# Fitting a minibinder to a Veillonella flavodoxin family protein

How does a small protein grip a surface where oily and charged groups sit side by side? This site on a flavodoxin family protein from Veillonella mixes leucine, valine and tryptophan with lysines, aspartates and polar loops. A binder has to cover the nonpolar groups without stranding polar ones away from water.

The target sequence is: MDTKKNLTYIVIYSSVTGNTKQVAEAIADELPQGTPCVRAQDAPEDLSRYDVVCLGFWANQLQADALAQTVLTRIHNDKVALFMTCGVPPMMKHAKDTMSAAISLLPEGQTPIDTFICQGKVDPKVIALMYKKFPKGHPHGQSKERDERHKEGATHPDANDIALAKEFARRI

The starting binder, a helical design of 65 residues, is: SEEDREFLKEVFEEFNIKPSDEKFEKILKIFEKASPEQQFNILSFLVNALSKNPDAFEELLAFFQ

Modelled complex:
Amino acid sequence: MDTKKNLTYIVIYSSVTGNTKQVAEAIADELPQGTPCVRAQDAPEDLSRYDVVCLGFWANQLQADALAQTVLTRIHNDKVALFMTCGVPPMMKHAKDTMSAAISLLPEGQTPIDTFICQGKVDPKVIALMYKKFPKGHPHGQSKERDERHKEGATHPDANDIALAKEFARRI
Amino acid sequence: SEEDREFLKEVFEEFNIKPSDEKFEKILKIFEKASPEQQFNILSFLVNALSKNPDAFEELLAFFQ
Repeated sequence: MDTKKNLTYIVIYSSVTGNTKQVAEAIADELPQGTPCVRAQDAPEDLSRYDVVCLGFWANQLQADALAQTVLTRIHNDKVALFMTCGVPPMMKHAKDTMSAAISLLPEGQTPIDTFICQGKVDPKVIALMYKKFPKGHPHGQSKERDERHKEGATHPDANDIALAKEFARRI
Repeated sequence: SEEDREFLKEVFEEFNIKPSDEKFEKILKIFEKASPEQQFNILSFLVNALSKNPDAFEELLAFFQ
């Protein structure tokens, strides 16, 4: 059925709120049994034993997060796959640019075989703290548009997001 | 700023995060220099990581410098 049964994979993730970890675990579950799923800070220095490196990160100021960047620069493997979560509402509209910036950090000549982007959960408690810090009328404060985006984000990653992540895993 | 210090104290109390004075000052310094977007990310870390696992402090420092 799948040529993937003979390939070796590693899933590496960098996660703040658990969103990227949840997606990474779903991806690893679809890959061959025994596929490691490790934090970026725990990733092996030598990745050459793996046919496919799958790296997940979260969007931070239009870039991959700093820990993910330390891994991106050393993936020399023939096959690289990248995935990203965007939990911060303003970053979703820049998701493609953020993924492109992450790709640019790969070693020269390296291009990922596939990419995946999904929205992570936006924690209502964190939203409440930001509204406390930035009152109504402030550019980053509460508004009807921000309330609707945050309500949508509070339901992610949903079952559909996880299903799409598993389809991504089947393609790599 | 004094506003940021008081705000972070309230956050730490609300989520039962009890850093040493040294760790609090390091987080405050990072938070004061952060853009509003980065402040969102720091708060996400506090609420979802540090409140549940105090050992994650070194991850915060590596993450936000």

All structures and binding effects here are model predictions, and none comes from an experiment. Each step makes one edit to the template, the best design so far, and is compared with it.

## Where the binder meets Met91, Trp58 and the Leu129 helix

Does Glu37Ser make this binder stickier to the target? No, it is predicted to be less sticky. Glu37, in the binder's third helix, rests against the target's Met91, while the serine variant has no reliable modelled pose. Glutamate has a short hydrocarbon stem that can lie against methionine, and serine probably lacks the reach. The starting design remains the template.

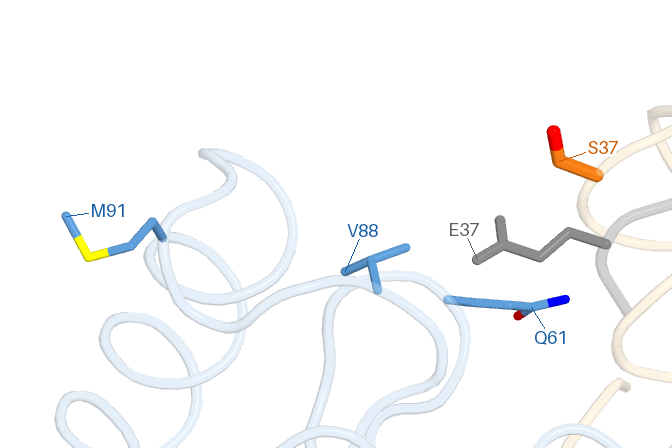
Glu37Ser near the target's Gln61, Val88 and Met91, with the old side chain gray, the new one orange and target residues blue. Throughout, dashed lines are the polar contacts of just the one model drawn; a bond that most other predictions lack is treated as absent in the text.

Does Phe64Met leave binding intact? No, it impairs predicted binding. Phe64, in the binder's fourth helix, lies against the target's Trp58, and with methionine the binder's placement becomes uncertain. Both side chains are hydrophobic, but a flat, rigid ring may suit tryptophan better than a flexible chain does. Phe64 stays.

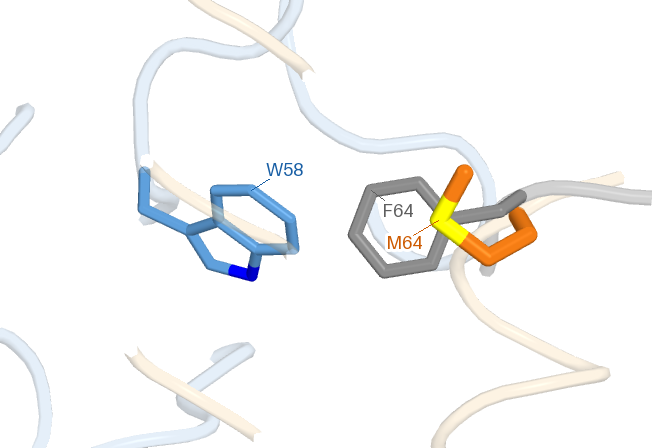
Phe64Met beside the target's Trp58.

Which word fits the Leu43Ser variant's binding, stronger or weaker? Weaker, by prediction. From the binder's third helix, Leu43 meets the target's Leu129 and Met130. The serine variant yields no dependable complex, plausibly because a small hydroxyl-bearing side chain covers this oily pair poorly. The edit is dropped.

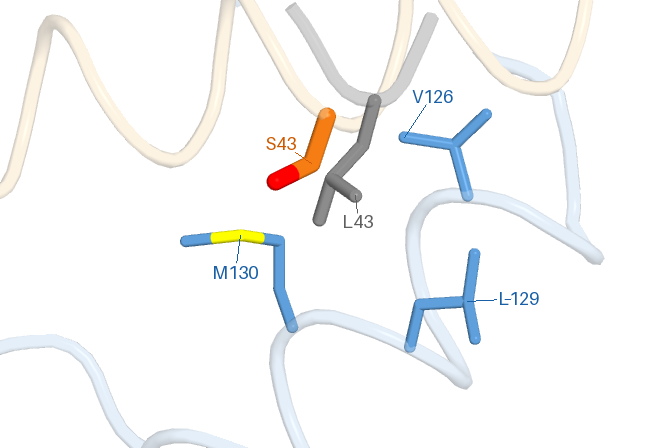
Leu43Ser, laid onto the earlier design's pose, with the target's Val126, Leu129 and Met130.

Does Val11Met improve recognition of the target? No, modelled recognition worsens. Val11 touches the target's Leu129 from the binder's first helix, and the methionine variant cannot be placed with confidence. The longer chain may crowd a spot that compact valine already fills, so the template keeps valine.

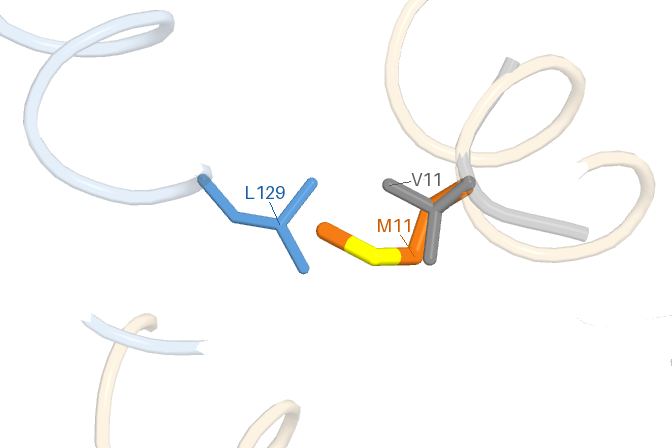
Val11Met, laid onto the earlier design's pose, next to the target's Leu129.

If Phe31Asn is made, does binding suffer? Yes, it is expected to. Phe31, in the binder's second helix, leans on the target's Lys133. Lysine is charged only at its tip, and the carbon chain beneath makes a good partner for an aromatic ring. Asparagine offers little such surface, which may be why its variant has no settled pose. Phe31 remains.

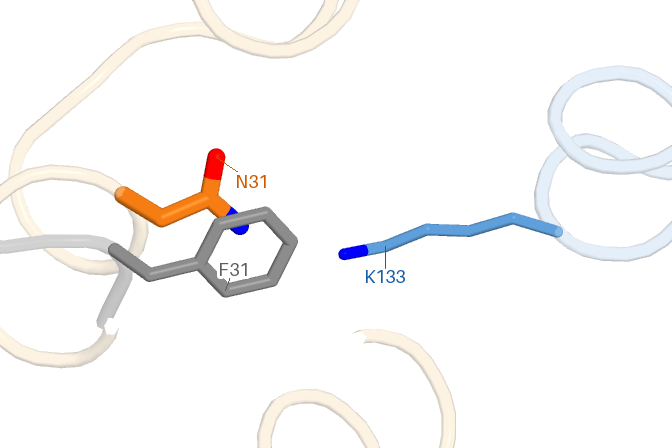
Phe31Asn beside the target's Lys133.

Does Ser35His make the binder stickier? No, the prediction is less sticky. Ser35 sits in the loop before the binder's third helix and only grazes the target's Gln61. With histidine, no trustworthy pose emerges. So faint a contact does not explain the loss, though serine often caps the start of a helix and may do so here. The template is unchanged.

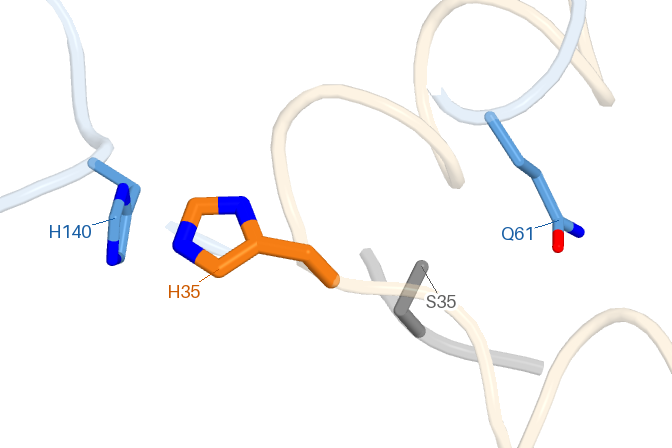
Ser35His near the target's Gln61 and His140.

Does Leu43Val leave binding intact? No, computed binding is impaired. The binder's leucine reaches the target's Leu129 and Met130, whereas the valine variant's arrangement is unclear. Valine is nonpolar, but it is shorter and less comfortable in a helix. Taken with the serine result, this suggests that reach matters as well as oiliness, and Leu43 stays.

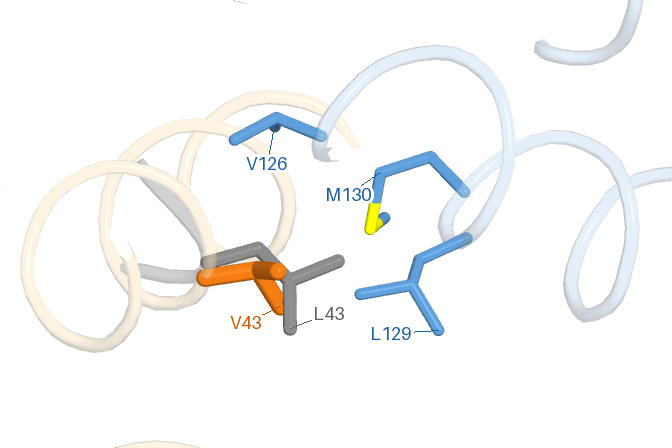
Leu43Val facing the target's Val126, Leu129 and Met130.

## The fourth helix and the target's lysine edge

Is the Ala62Phe variant's binding stronger or weaker? Much stronger, by prediction. Ala62, in the binder's fourth helix, hardly reaches the target's Ala66 and Leu67, while phenylalanine settles against both. The ring likely buries nonpolar surface that a methyl group leaves uncovered. Elsewhere the binder's Asn41 loses contact with the target's Trp58, apparently an affordable cost. This variant becomes the template.

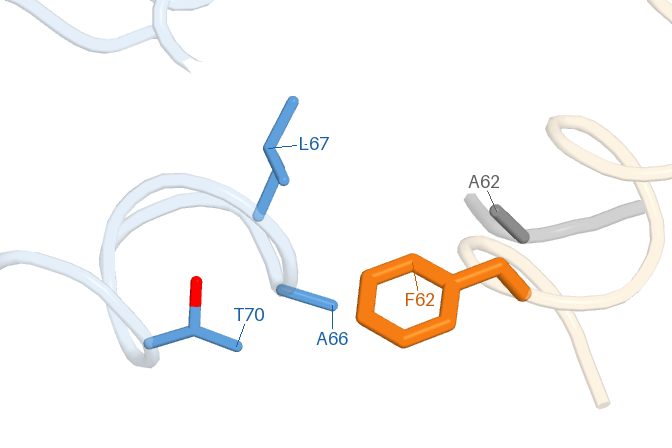
Ala62Phe with the target's Ala66, Leu67 and Thr70.

Does Phe31Asp improve recognition of the target? No, predicted recognition worsens sharply. A negative charge near the target's Lys133 might look attractive, but the binder gives up its ring's contact with that lysine and no convincing pose takes its place. As with asparagine, the missing hydrophobic bulk is a likely cause. The edit is discarded.

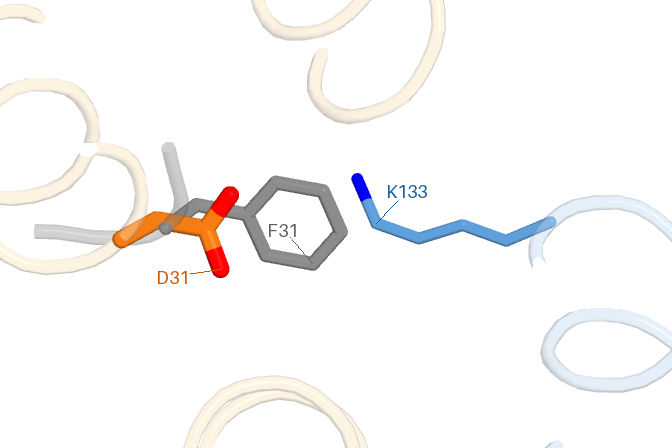
Phe31Asp beside the target's Lys133.

If Phe31Gly is made, does binding suffer? Yes, and the modelled loss is large. Glycine makes no lasting contact where the binder's ring met the target's Lys133, and the binder's Asn48 also slips off the target's Thr17. That second loss hints that Phe31 helps hold the wider binder in position. Every replacement tried here removes a large hydrophobic group, and the template keeps it.

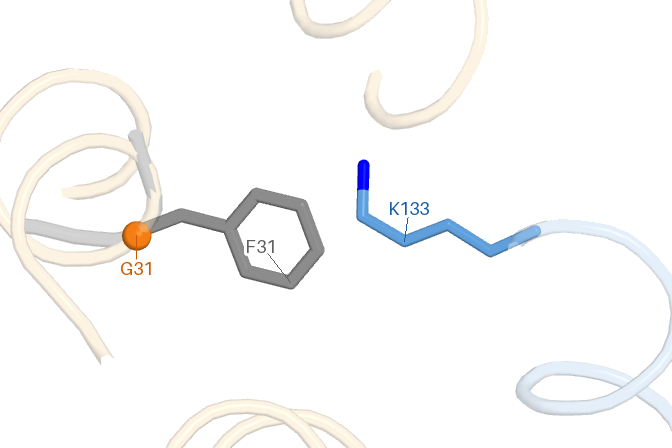
Phe31Gly next to the target's Lys133.

Does Phe15Leu make the binder stickier? No, it is predicted to be about equally sticky. Phe15, in the binder's first helix, lies against the target's Lys125 and Leu129, while leucine has no consistent target contact. These contacts therefore seem to contribute little. With nothing gained, the template retains Phe15.

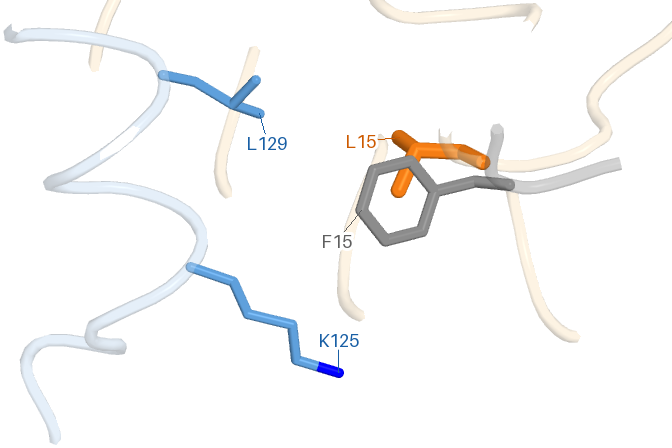
Phe15Leu near the target's Lys125 and Leu129.

Does Phe63Gln leave binding intact? Yes, and predicted binding improves. Phe63, in the binder's fourth helix, contacts the target's Val16, Trp58, Asp65 and Leu67. Glutamine gives up Val16 and Leu67 but rests against Trp58, Asp65 and Ala66, and it forms hydrogen bonds to Asp65 and the Ala66 backbone.

The likely lesson is that this spot is partly polar. A phenyl ring can cover an aspartate or a backbone group, but an amide can also supply hydrogen bonds to replace those made with water. The new template carries both Ala62Phe and Phe63Gln.

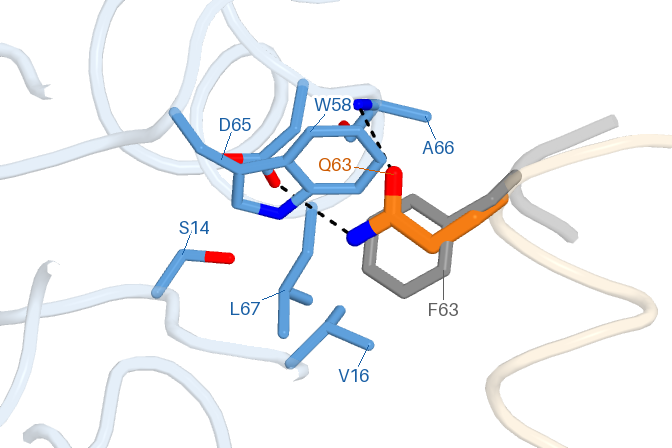
Phe63Gln among the target's Ser14, Val16, Trp58, Asp65, Ala66 and Leu67.

## The Val16 loop and the binder's first two helices

Is the Phe45Leu variant's binding stronger or weaker? Far weaker, according to the model. Phe45 extends from the binder's third helix to Val16 in a target loop, and the leucine variant has no well-defined placement. Leucine preserves hydrophobic character, so the ring's size or flat shape seems to matter. Phe45 stays.

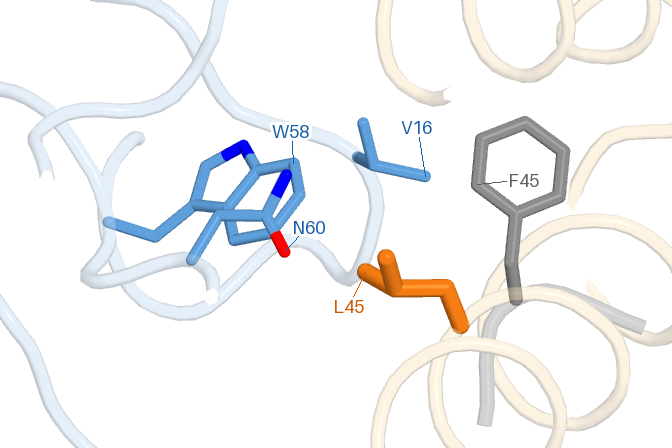
Phe45Leu near the target's Val16, Trp58 and Asn60.

Does Leu28Val improve recognition of the target? No, predicted recognition is about the same. Neither side chain at this position in the binder's second helix makes a persistent target contact. The same swap is costly at Leu43, which faces the target directly, but here the binder appears to absorb it. The template keeps leucine.

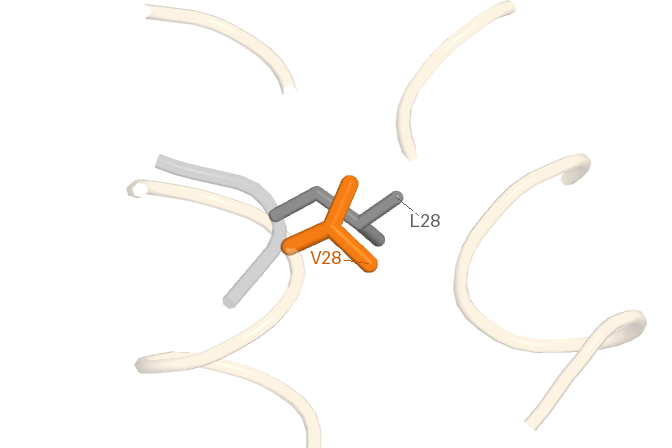
Leu28Val, with no target residue close enough to be drawn.

If Ile27Val is made, does binding suffer? No, it is expected to hold steady. This neighboring position in the binder's second helix has no regular contact with the target before or after. Valine keeps isoleucine's branching and is just one carbon smaller, probably too mild a change to disturb the interface. The edit is not carried forward.

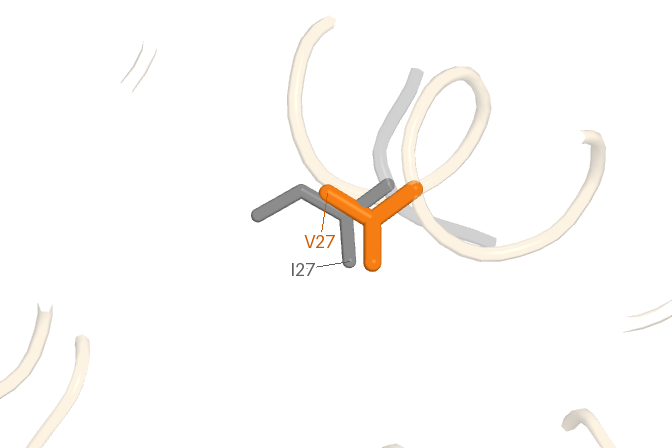
Ile27Val, with no target residue near enough to show.

Does Lys9Arg make the binder stickier? No, the two are modelled as about equally sticky. Position 9, in the binder's first helix, keeps its positive charge, and neither side chain steadily engages the target. Arginine's extra hydrogen-bonding capacity seems to find no use there, and Lys9 remains.

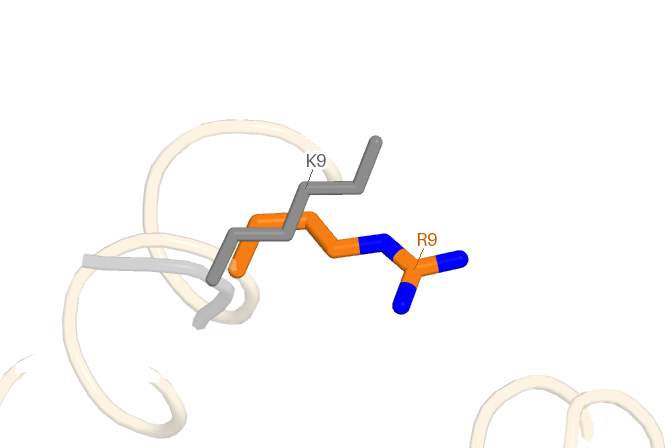
Lys9Arg, with no target residue within drawing range.

## Along Val126, Lys133 and Val16

Does Val47Ala leave binding intact? No, it impairs predicted binding. Val47, in the binder's third helix, sits against the target's Val126, whereas alanine only brushes Val126 and Asp123. The binder's Leu43 also loses the target's Leu129, and its Ser44 loses Val126. A small gap seems to loosen this whole stretch, and new packing between the binder's Glu10 and the target's Lys132 does not make up for it. Valine stays.

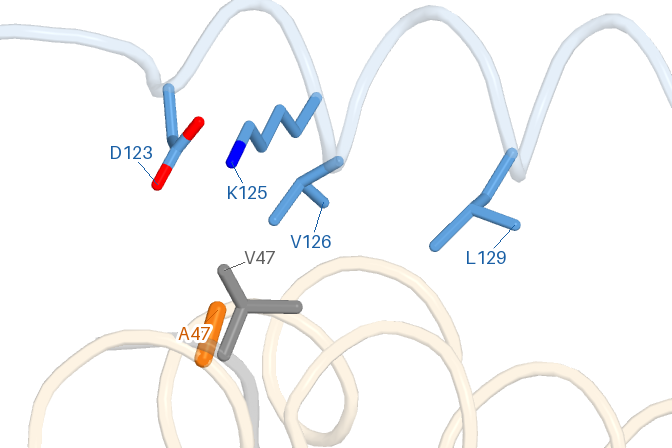
Val47Ala with the target's Asp123, Lys125, Val126 and Leu129.

Is the Phe7Glu variant's binding stronger or weaker? Much weaker, by prediction. Phe7, in the binder's first helix, spans the target's Leu129, Lys132 and Lys133, and the glutamate variant finds no credible pose. Glutamate could in principle pair with a lysine, but the ring's job is probably to cover the leucine and the lysines' carbon chains. The edit is set aside.

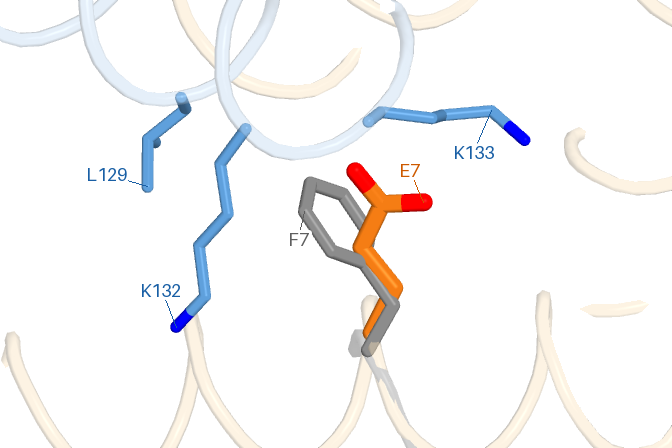
Phe7Glu, laid onto the earlier design's pose, with the target's Leu129, Lys132 and Lys133.

Does Phe45Ile improve recognition of the target? No, computed recognition worsens greatly. The binder's phenylalanine touches the target's Val16, while the isoleucine variant cannot be positioned reliably. Leucine and isoleucine branch differently yet both fare badly, which points to the ring's bulk or shape as the missing ingredient. Phe45 is retained.

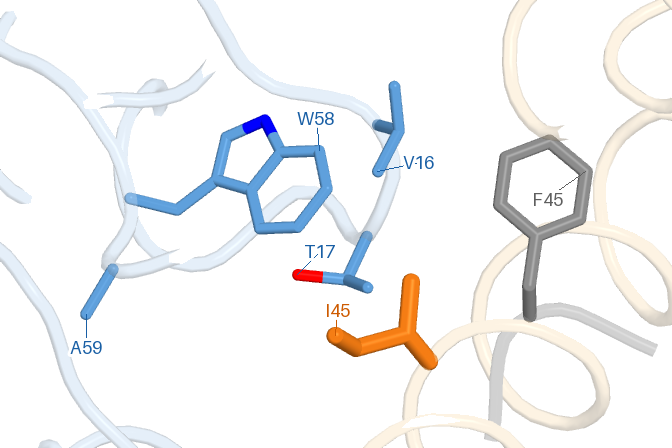
Phe45Ile near the target's Val16, Thr17, Trp58 and Ala59.

## What this target wants from a binder

The best design combines Ala62Phe and Phe63Gln. It is predicted to bind far better than the starting design, with a confidently modelled interface.

Its sequence is: SEEDREFLKEVFEEFNIKPSDEKFEKILKIFEKASPEQQFNILSFLVNALSKNPDAFEELLFQFQ

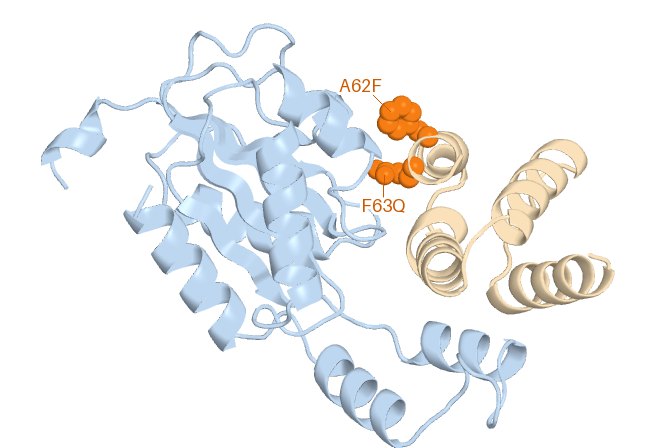
The final complex, with the target pale blue, the binder pale orange and the side chains that differ from the start as orange spheres.

The predictions favor close hydrophobic cover along the target's helix from Val126 to Lys133. The binder supplies it with compact Val11 and Val47, the longer Leu43, and the rings of Phe7 and Phe31. Its Phe40 also lies on this helix, and its Asp4 and Glu10 form salt bridges with the target's Lys133 and Lys132, though no step tests those three binder residues.

Across the site, the predictions favor aromatic binder residues: Phe45 on the target's Val16, Phe64 on Trp58, and Phe62 on Ala66, Leu67 and Thr70. Binder position 63 does better with an amide that hydrogen-bonds to the target's Asp65 and Ala66 backbone. Conservative swaps at binder positions 9, 15, 27 and 28 make little predicted difference.

The models argue against shrinking Leu43 or Val47, lengthening Val11, or trading Phe45 and Phe64 for the non-aromatic side chains tried. Serine at 37 and histidine at 35 are also disfavored. Nor is a nearby target lysine reason enough to replace a ring with an acid: at binder positions 7 and 31, the predictions strongly favor keeping the ring.